# Fitting two helices to a mixed polar and hydrophobic surface

A surface that mixes hydrophobic and charged side chains poses a chemical problem: a binder must cover the former without stripping water from the latter and leaving them unpaired. Here that surface belonged to a Trafficking protein particle complex subunit 11 domain-containing protein. All structures and binding effects below were computed by a prediction model, not measured at the bench.

Target sequence: MKNPMVRKFAFHMILAGHRYSKAGQKKHALRCYCQAMQVYKGKGWSLAEDHINFTIGRQSFTLRQLDNAISAFRHILINDSKQTAAQQGAFLREYLYVYKVSHQFYSQ

Starting binder: MSEEEYEEVKQSFLDGAINFITEKLKGYVKAGNSERPYAEAVDFLEEVSPSSAERLKKIYKEILNQ

This is the structural model for those sequences.
């Protein structure tokens, strides 16, 4: 009972977050995504997890919650650790740019 | 949320998710380790939207042919 209910709840929470995001309610959206991530973390849906973490990171950045943004982007990098060294390098450069923007935003 | 609004929000979210997943899979195909993350993404989509799972399968075949 609990596992099927927990999975359905998590997906509905993601959609509620998406609805909040479309309405400009970014704090509510972020809360929904973070709650859903607790269910999806480590369940073997790595690319869906990465998408949710990217959304969390960008919305956290917009809200000046830079620690949350960095943590979300770090999780994506950890999931990418299985790529080749060349691919890891290219992807790392993309995320360092976002990290730099986040750090400058917070420092400014 | 009405059934119509639910499906609109769901499709809007899944469109963004598929775009994100597609770009990641392109990188994994180039790295030669795409099959497990692909299977995981299809498994997720089959649970929430079988039509979106079929979209991703078509996209993946196109990536492999390039």
């Amino acid at each position: 009972m609990k596992n099927p209910m927990v999975r359905k709840f998590a997906f509905h929470m993601i959609l509620a977050g998406h609805r909040y995001s479309k309405a400009g309610q970014k704090k509510h959206a972020l809360r929904c995504y973070c709650q859903a991530m607790q269910v999806y973390k480590g369940k073997g849906w790595s690319l869906a997890e990465d998408h949710i973490n990217f959304t969390i990171g960008r919305q956290s950045f917009t809200l000046r919650q830079l620690d949350n943004a960095i943590s979300a982007f770090r999780h994506i990098l950890i999931n990418d650790s299985k790529q080749t060294a060349a691919q890891q390098g290219a992807f790392l450069r993309e995320y360092l740019y976002v990290y730099k923007v986040s750090h400058q935003f917070y420092s400014q | 949320m009405s059934e119509e609004e639910y499906e609109e929000v769901k499709q809007s979210f899944l469109d963004g998710a598929i775009n994100f997943i597609t770009e990641k899979l392109k990188g994994y195909v180039k790295a030669g380790n795409s099959e497990r993350p692909y299977a995981e993404a299809v498994d997720f989509l089959e649970e929430v939207s079988p039509s979106s799972a079929e979209r991703l399968k078509k996209i993946y075949k196109e990536i492999l042919n390039q």

The binder had 66 residues and met the target with two helices. Each mutant was compared with the baseline, the best design up to that point. Edits always refer to binder residues.

## G27P

Predicted affinity fell sharply with G27P. The glycine, in helix 1, had only grazed target Q87, and the mutant could not be docked with confidence. Proline lacks the amide hydrogen needed within a helix, so it probably distorted the binder's backbone.

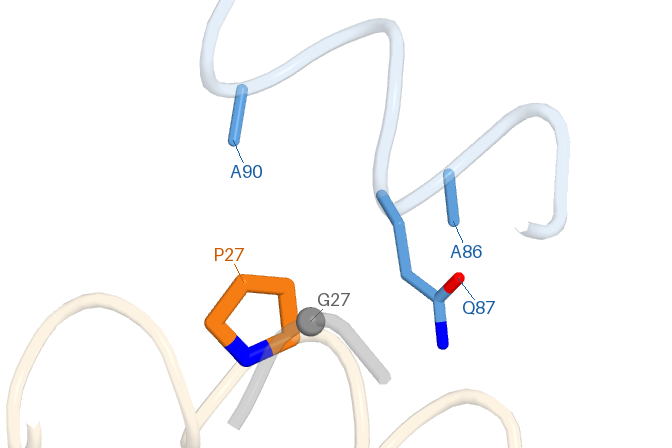
G27P near target A86, Q87 and A90, with the old side chain gray, the new one orange and target residues blue. Dashes in these pictures mark polar contacts in a single prediction; the text counts only contacts that most of the models share.

## Y6E + A17L + E40F + D43S

This mutant was a far poorer predicted binder. In helix 1, Y6 had rested against target H12 and L15, and A17 against target H51. In helix 2, E40 and D43 had hydrogen-bonded to target S46 and W45, respectively. No reliable complex emerged, leaving the cause unresolved.

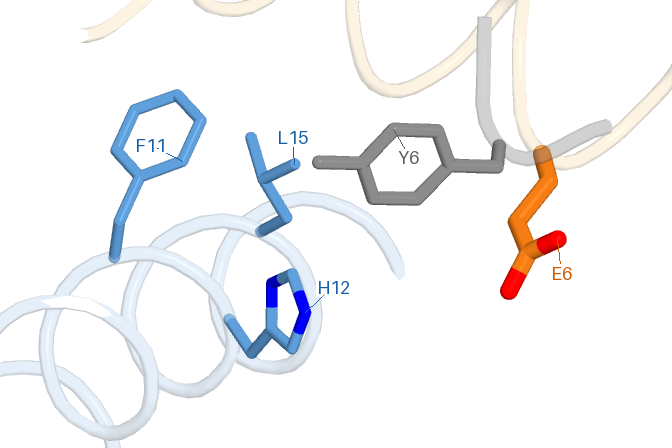
Y6E, overlaid on the baseline pose, with target F11, H12 and L15.

## F13L + L25F + Y28M + D43E

These edits had a strongly negative predicted effect. Binder F13 had nestled among target F11, I14, L15, H18 and H51, while binder L25 and Y28 covered target L47. Reshaping both hydrophobic patches may have spoiled the fit, but the mutant's placement was too uncertain to tell.

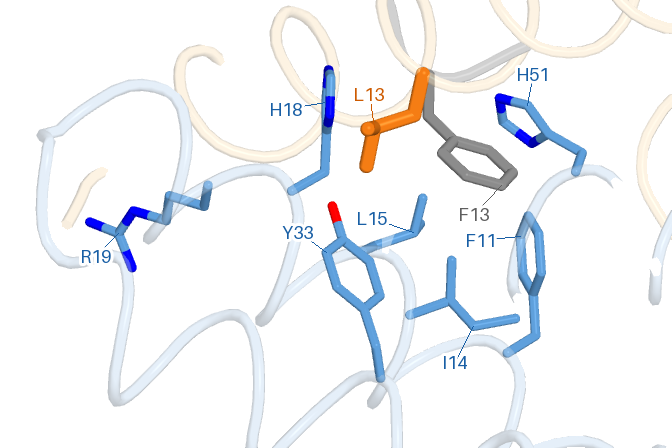
F13L, overlaid on the baseline pose, among target F11, I14, L15, H18 and H51.

## E40Q + A41T

The modelled interface improved with this helix 2 pair. Binder Q40 lay against target S46, giving up the glutamate's hydrogen bonds. Where A41 had hardly reached target L47, threonine touched it and hydrogen-bonded to its backbone. Threonine's methyl and hydroxyl plausibly suit such a spot, although neither edit was tested alone. Both entered the baseline.

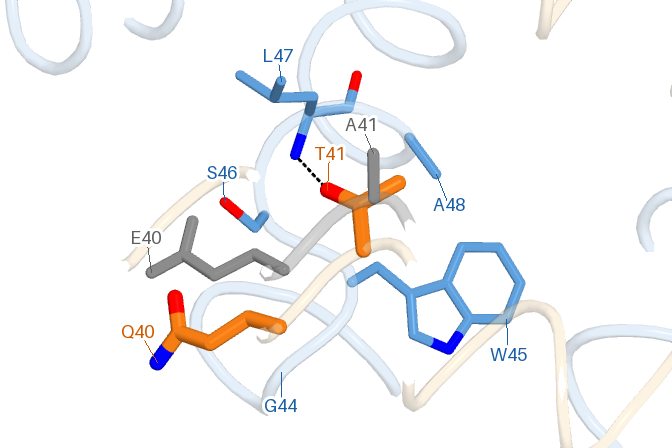
E40Q and A41T beside target G44, W45, S46, L47 and A48.

## P37R

Predicted affinity rose with P37R, which was carried forward. Arginine kept the proline's contacts with target S46 and L47 from helix 2, added hydrogen bonding to S46, and formed salt bridges with target D50 and D80. The gain probably came from a long, positive side chain reaching this acidic patch.

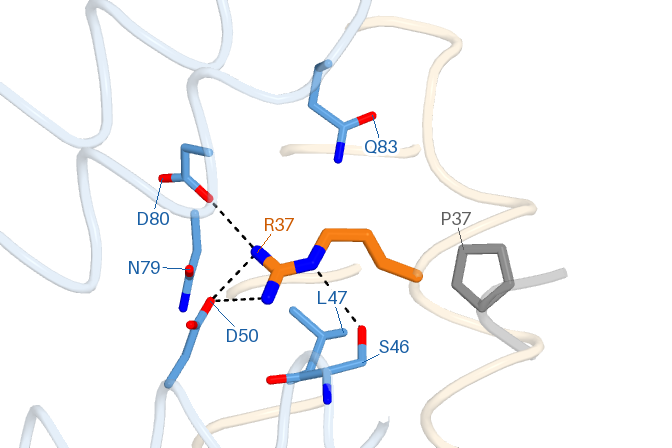
P37R with target S46, L47, D50, D80 and Q83.

## L14I + K24R + R37Y + E47M

The mutant underperformed badly in silico. Binder I14 still touched target F11, and binder R24 preserved the lysine's salt bridges. Binder Y37, however, lost those to target D50 and D80, and binder M47 lost the one to target R7. The missing charge pairs are likely causes, even though binder D43 now paired with target R7.

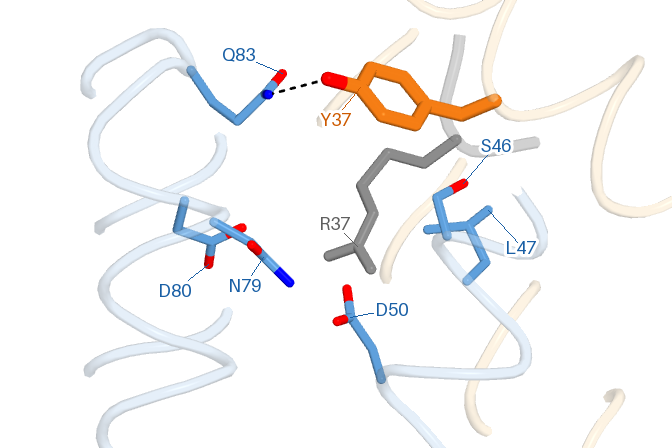
R37Y with target S46, L47, D50 and D80.

## E5D + R36K + F44R + E47Y

The modelled interface deteriorated severely, and no trustworthy arrangement was found. Binder E5 and E47 had formed salt bridges with target R19 and R7, respectively, while binder R36 was peripheral. Binder F44 had sat against target F11, W45 and A48, where a charged arginine would probably be ill suited.

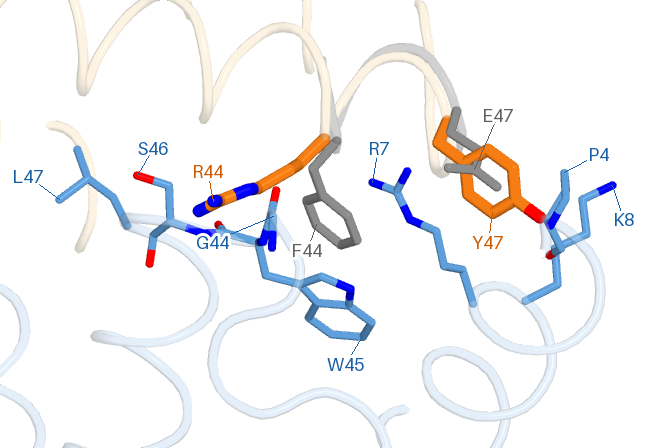
F44R and E47Y, overlaid on the baseline pose, near target R7, K8, W45 and L47.

## S12D + F20W + I21Y + K24R

These helix 1 edits gave a better predicted binder and became part of the baseline. Binder D12 retained the serine's hydrogen bond to target H18 and added a salt bridge to target K22. The larger binder W20 extended to target F91, and binder Y21 spread from target L47 onto A48 and H51. Binder R24 lay against target L47 and F91 but lacked the lysine's salt bridges. Broader aromatic coverage and the new charge pair may have outweighed that loss, though no edit was isolated.

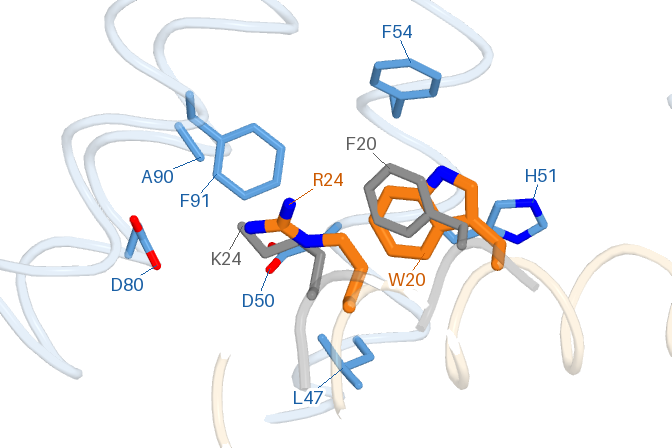
K24R and F20W with target L47, D50, H51, F54, D80 and F91.

## A17E + W20Y

The predicted effect was negative. Binder E17 gained a hydrogen bond to target H51, which alanine had only brushed. Binder Y20 kept H51 but lost the tryptophan's contact with target D50, F54 and F91, and binder F13 and Y21 drew away from H51. The new polar contacts apparently did not repay the lost packing.

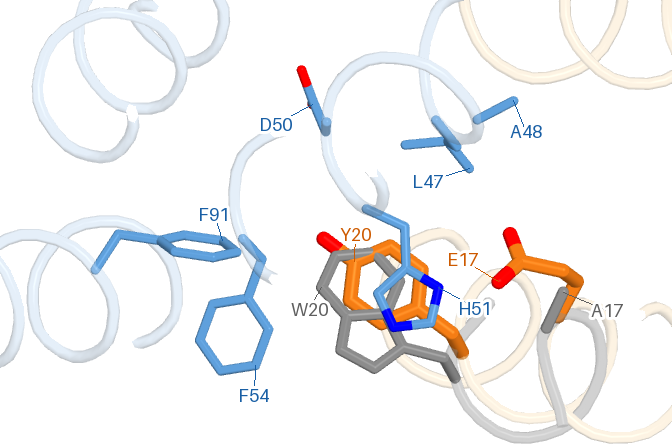
W20Y and A17E with target D50, H51, F54 and F91.

## E5D + Y28R

Predicted affinity dropped steeply with this helix 1 pair. The shorter binder D5 no longer reached target R19. Binder R28 made a salt bridge to target D80, already a hydrogen-bond partner of the tyrosine, but abandoned target L47 and Q87. Binder R24 also left L47, suggesting that a charge pair poorly replaced this hydrophobic cover, though E5D may share the blame.

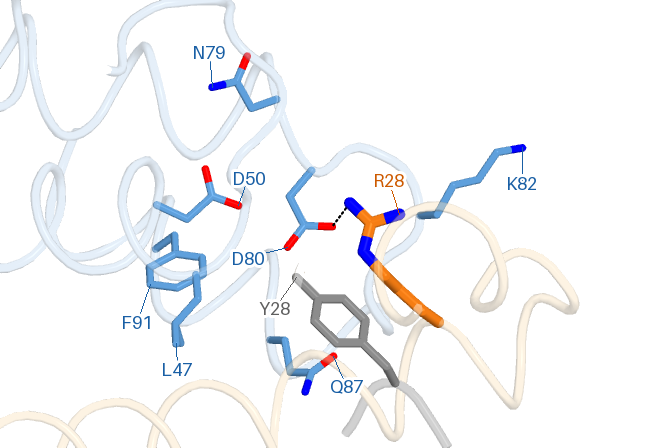
Y28R with target L47, D80 and Q87.

## D12Y

D12Y alone made a much poorer predicted binder. Tyrosine leaned against target H18 but lost both the hydrogen bond to it and the salt bridge to target K22. Binder T41 also lost its hydrogen bond to the target backbone. Position 12 seems to need a small polar partner for H18 more than added bulk.

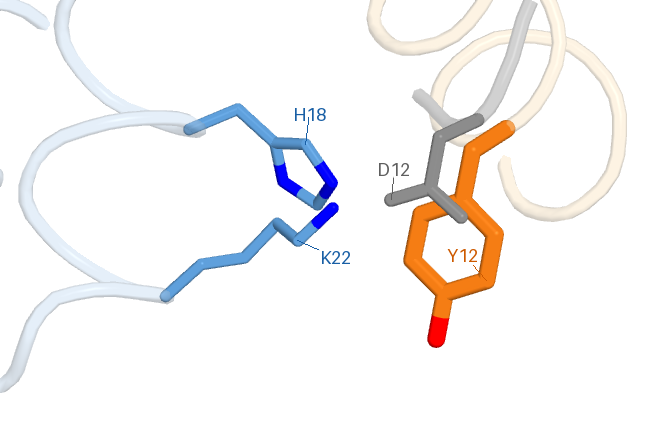
D12Y beside target H18 and K22.

## E5D + A17W + R24E + E47R

This combination had a large negative predicted effect, and the model could not settle on a complex. Binder R24 had lain along target L47 and F91, near the acidic patch, and binder E47 had paired with target R7. Both charge reversals could have introduced repulsion, while tryptophan at binder position 17 may have crowded target H51.

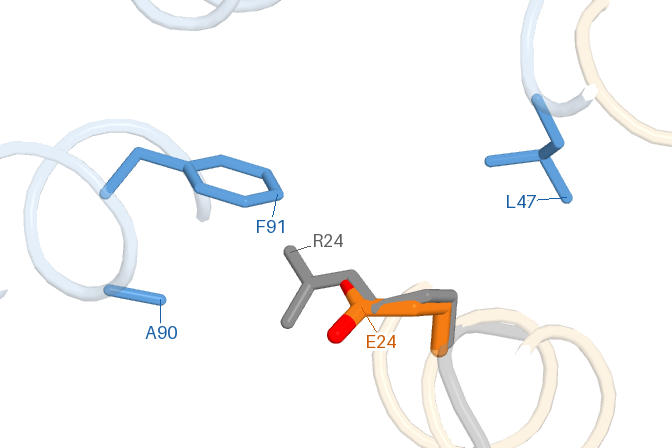
R24E, overlaid on the baseline pose, with target L47, A90 and F91.

## Y21K + F44W

In silico, this mutant underperformed by a wide margin and had no dependable binding mode. Binder Y21 had covered target L47, A48 and H51, and binder F44 had fitted against target F11, Y40, W45 and A48. Lysine may have placed a charge in a hydrophobic region, or tryptophan may have been too large.

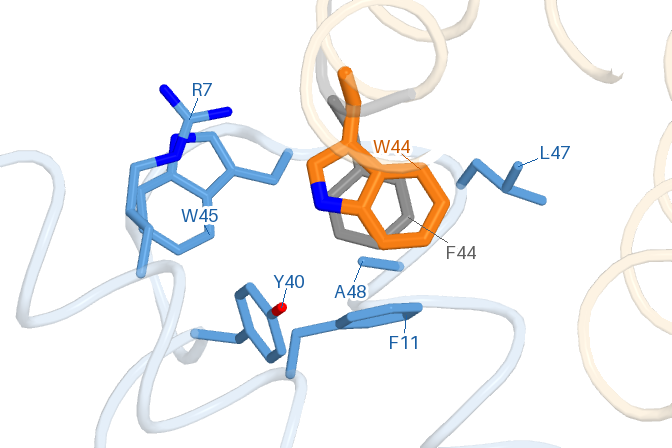
F44W with target R7, F11, Y40, W45 and A48.

## A17G + W20F + R24M + F44T

The modelled interface deteriorated greatly. Binder M24 kept the arginine's contacts, and binder G17 remained marginal to target H51. Binder F20 fell short of target F91, however, and binder T44 retained only target W45. Smaller side chains probably left hydrophobic surface uncovered, and glycine may have destabilized helix 1.

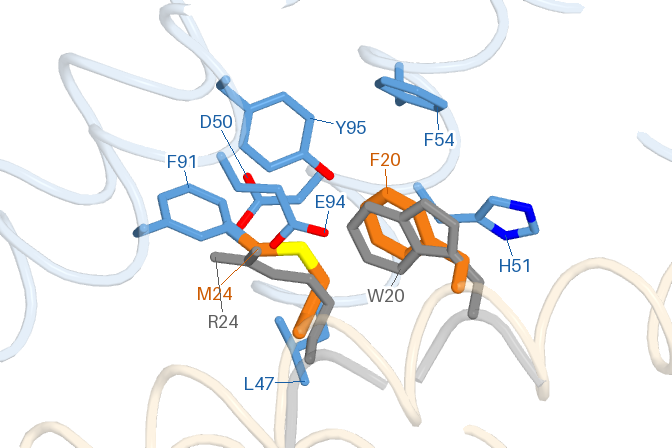
W20F and R24M with target L47, D50, H51, F54 and F91.

## A31P + R37E

Predicted affinity fell a long way, and the mutant's position on the target was uncertain. Binder A31 had made no lasting contact, but proline could have disturbed helix 1. Binder R37 had paired with target D80, which glutamate would be expected to repel.

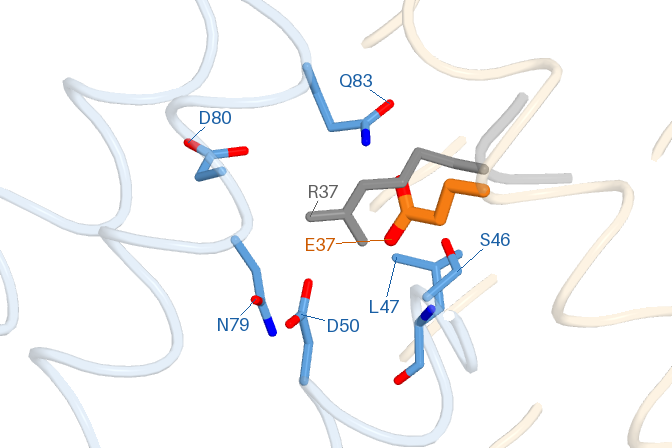
R37E, overlaid on the baseline pose, near target D50, N79 and D80.

## Y6V + F13S

Replacing these helix 1 aromatics gave a far poorer predicted binder. Binder V6 lost the tyrosine's contacts with target H12 and L15. Binder S13 hydrogen-bonded to target H18 but vacated the hollow lined by target F11, I14, L15, H51 and I52. Neighbouring interactions disappeared too, suggesting that these rings had helped seat the helix.

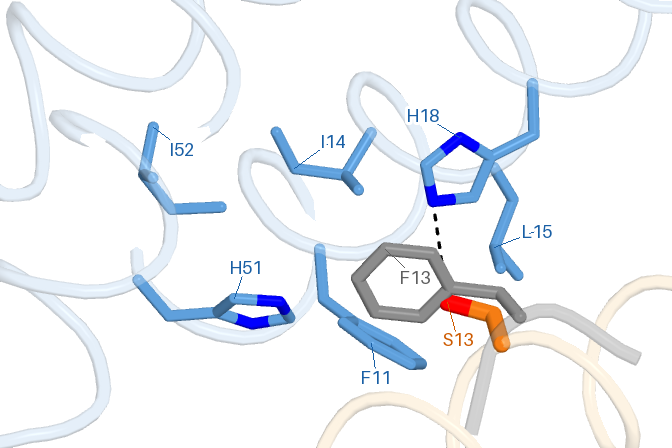
F13S among target F11, I14, L15, H18, H51 and I52.

## A17G + L25N

The predicted effect was heavily negative, with no convincing complex. Binder A17 had sat at the edge of target H51, and binder L25 against target L47. Asparagine is a poor partner for leucine, and both new residues favor helices less, so either packing or folding could have suffered.

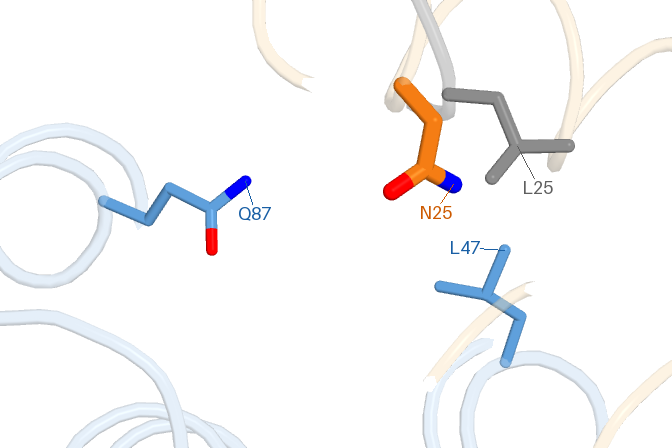
L25N, overlaid on the baseline pose, with target L47 and Q87.

## L25V

Even the conservative L25V caused a large fall in predicted affinity. The shorter valine lost touch with target L47, and binder Y21 slipped off target A48 and H51. Hydrophobicity alone was apparently insufficient, and leucine's reach and shape probably mattered.

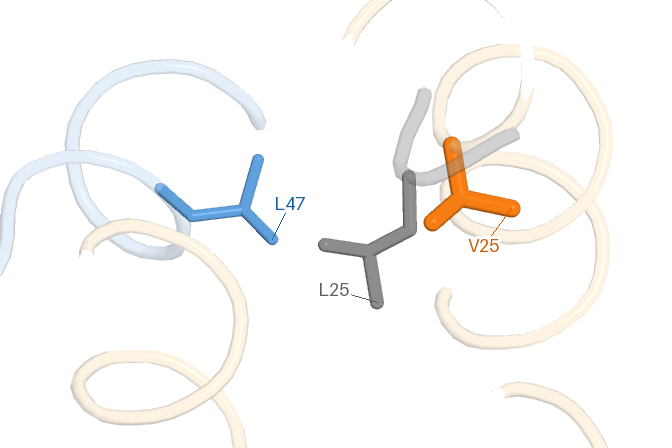
L25V beside target L47.

## The design and what the target wants

The best design combined S12D + F20W + I21Y + K24R + P37R + E40Q + A41T. It was a far better predicted binder than the start, with a confidently modelled interface.

Final binder: MSEEEYEEVKQDFLDGAINWYTERLKGYVKAGNSERRYAQTVDFLEEVSPSSAERLKKIYKEILNQ

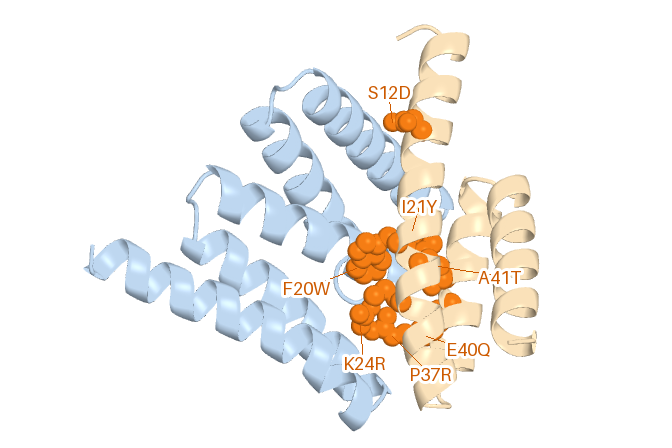
The whole final complex, with the target pale blue, the binder pale orange and side chains that differ from the start as orange spheres.

The predictions favor broad hydrophobic coverage. Binder Y6, F13 and F44 supplied rings to the surface around target F11 and L15, and binder W20 spanned target H51, F54 and F91. Binder Y21, L25, Y28 and T41 surrounded target L47. Leucine at position 25 had the most direct support, since most other positions were changed only in groups.

Around that core, the predictions favor complementary charges: arginine at binder position 37 for target D80, aspartate at 12 for target H18 and K22, and, less certainly, glutamates at 5 and 47 for target R19 and R7. They argue against proline within helix 1, reversed charges, bulk at position 12, and shrinking or charging the side chains that cover the hydrophobic core.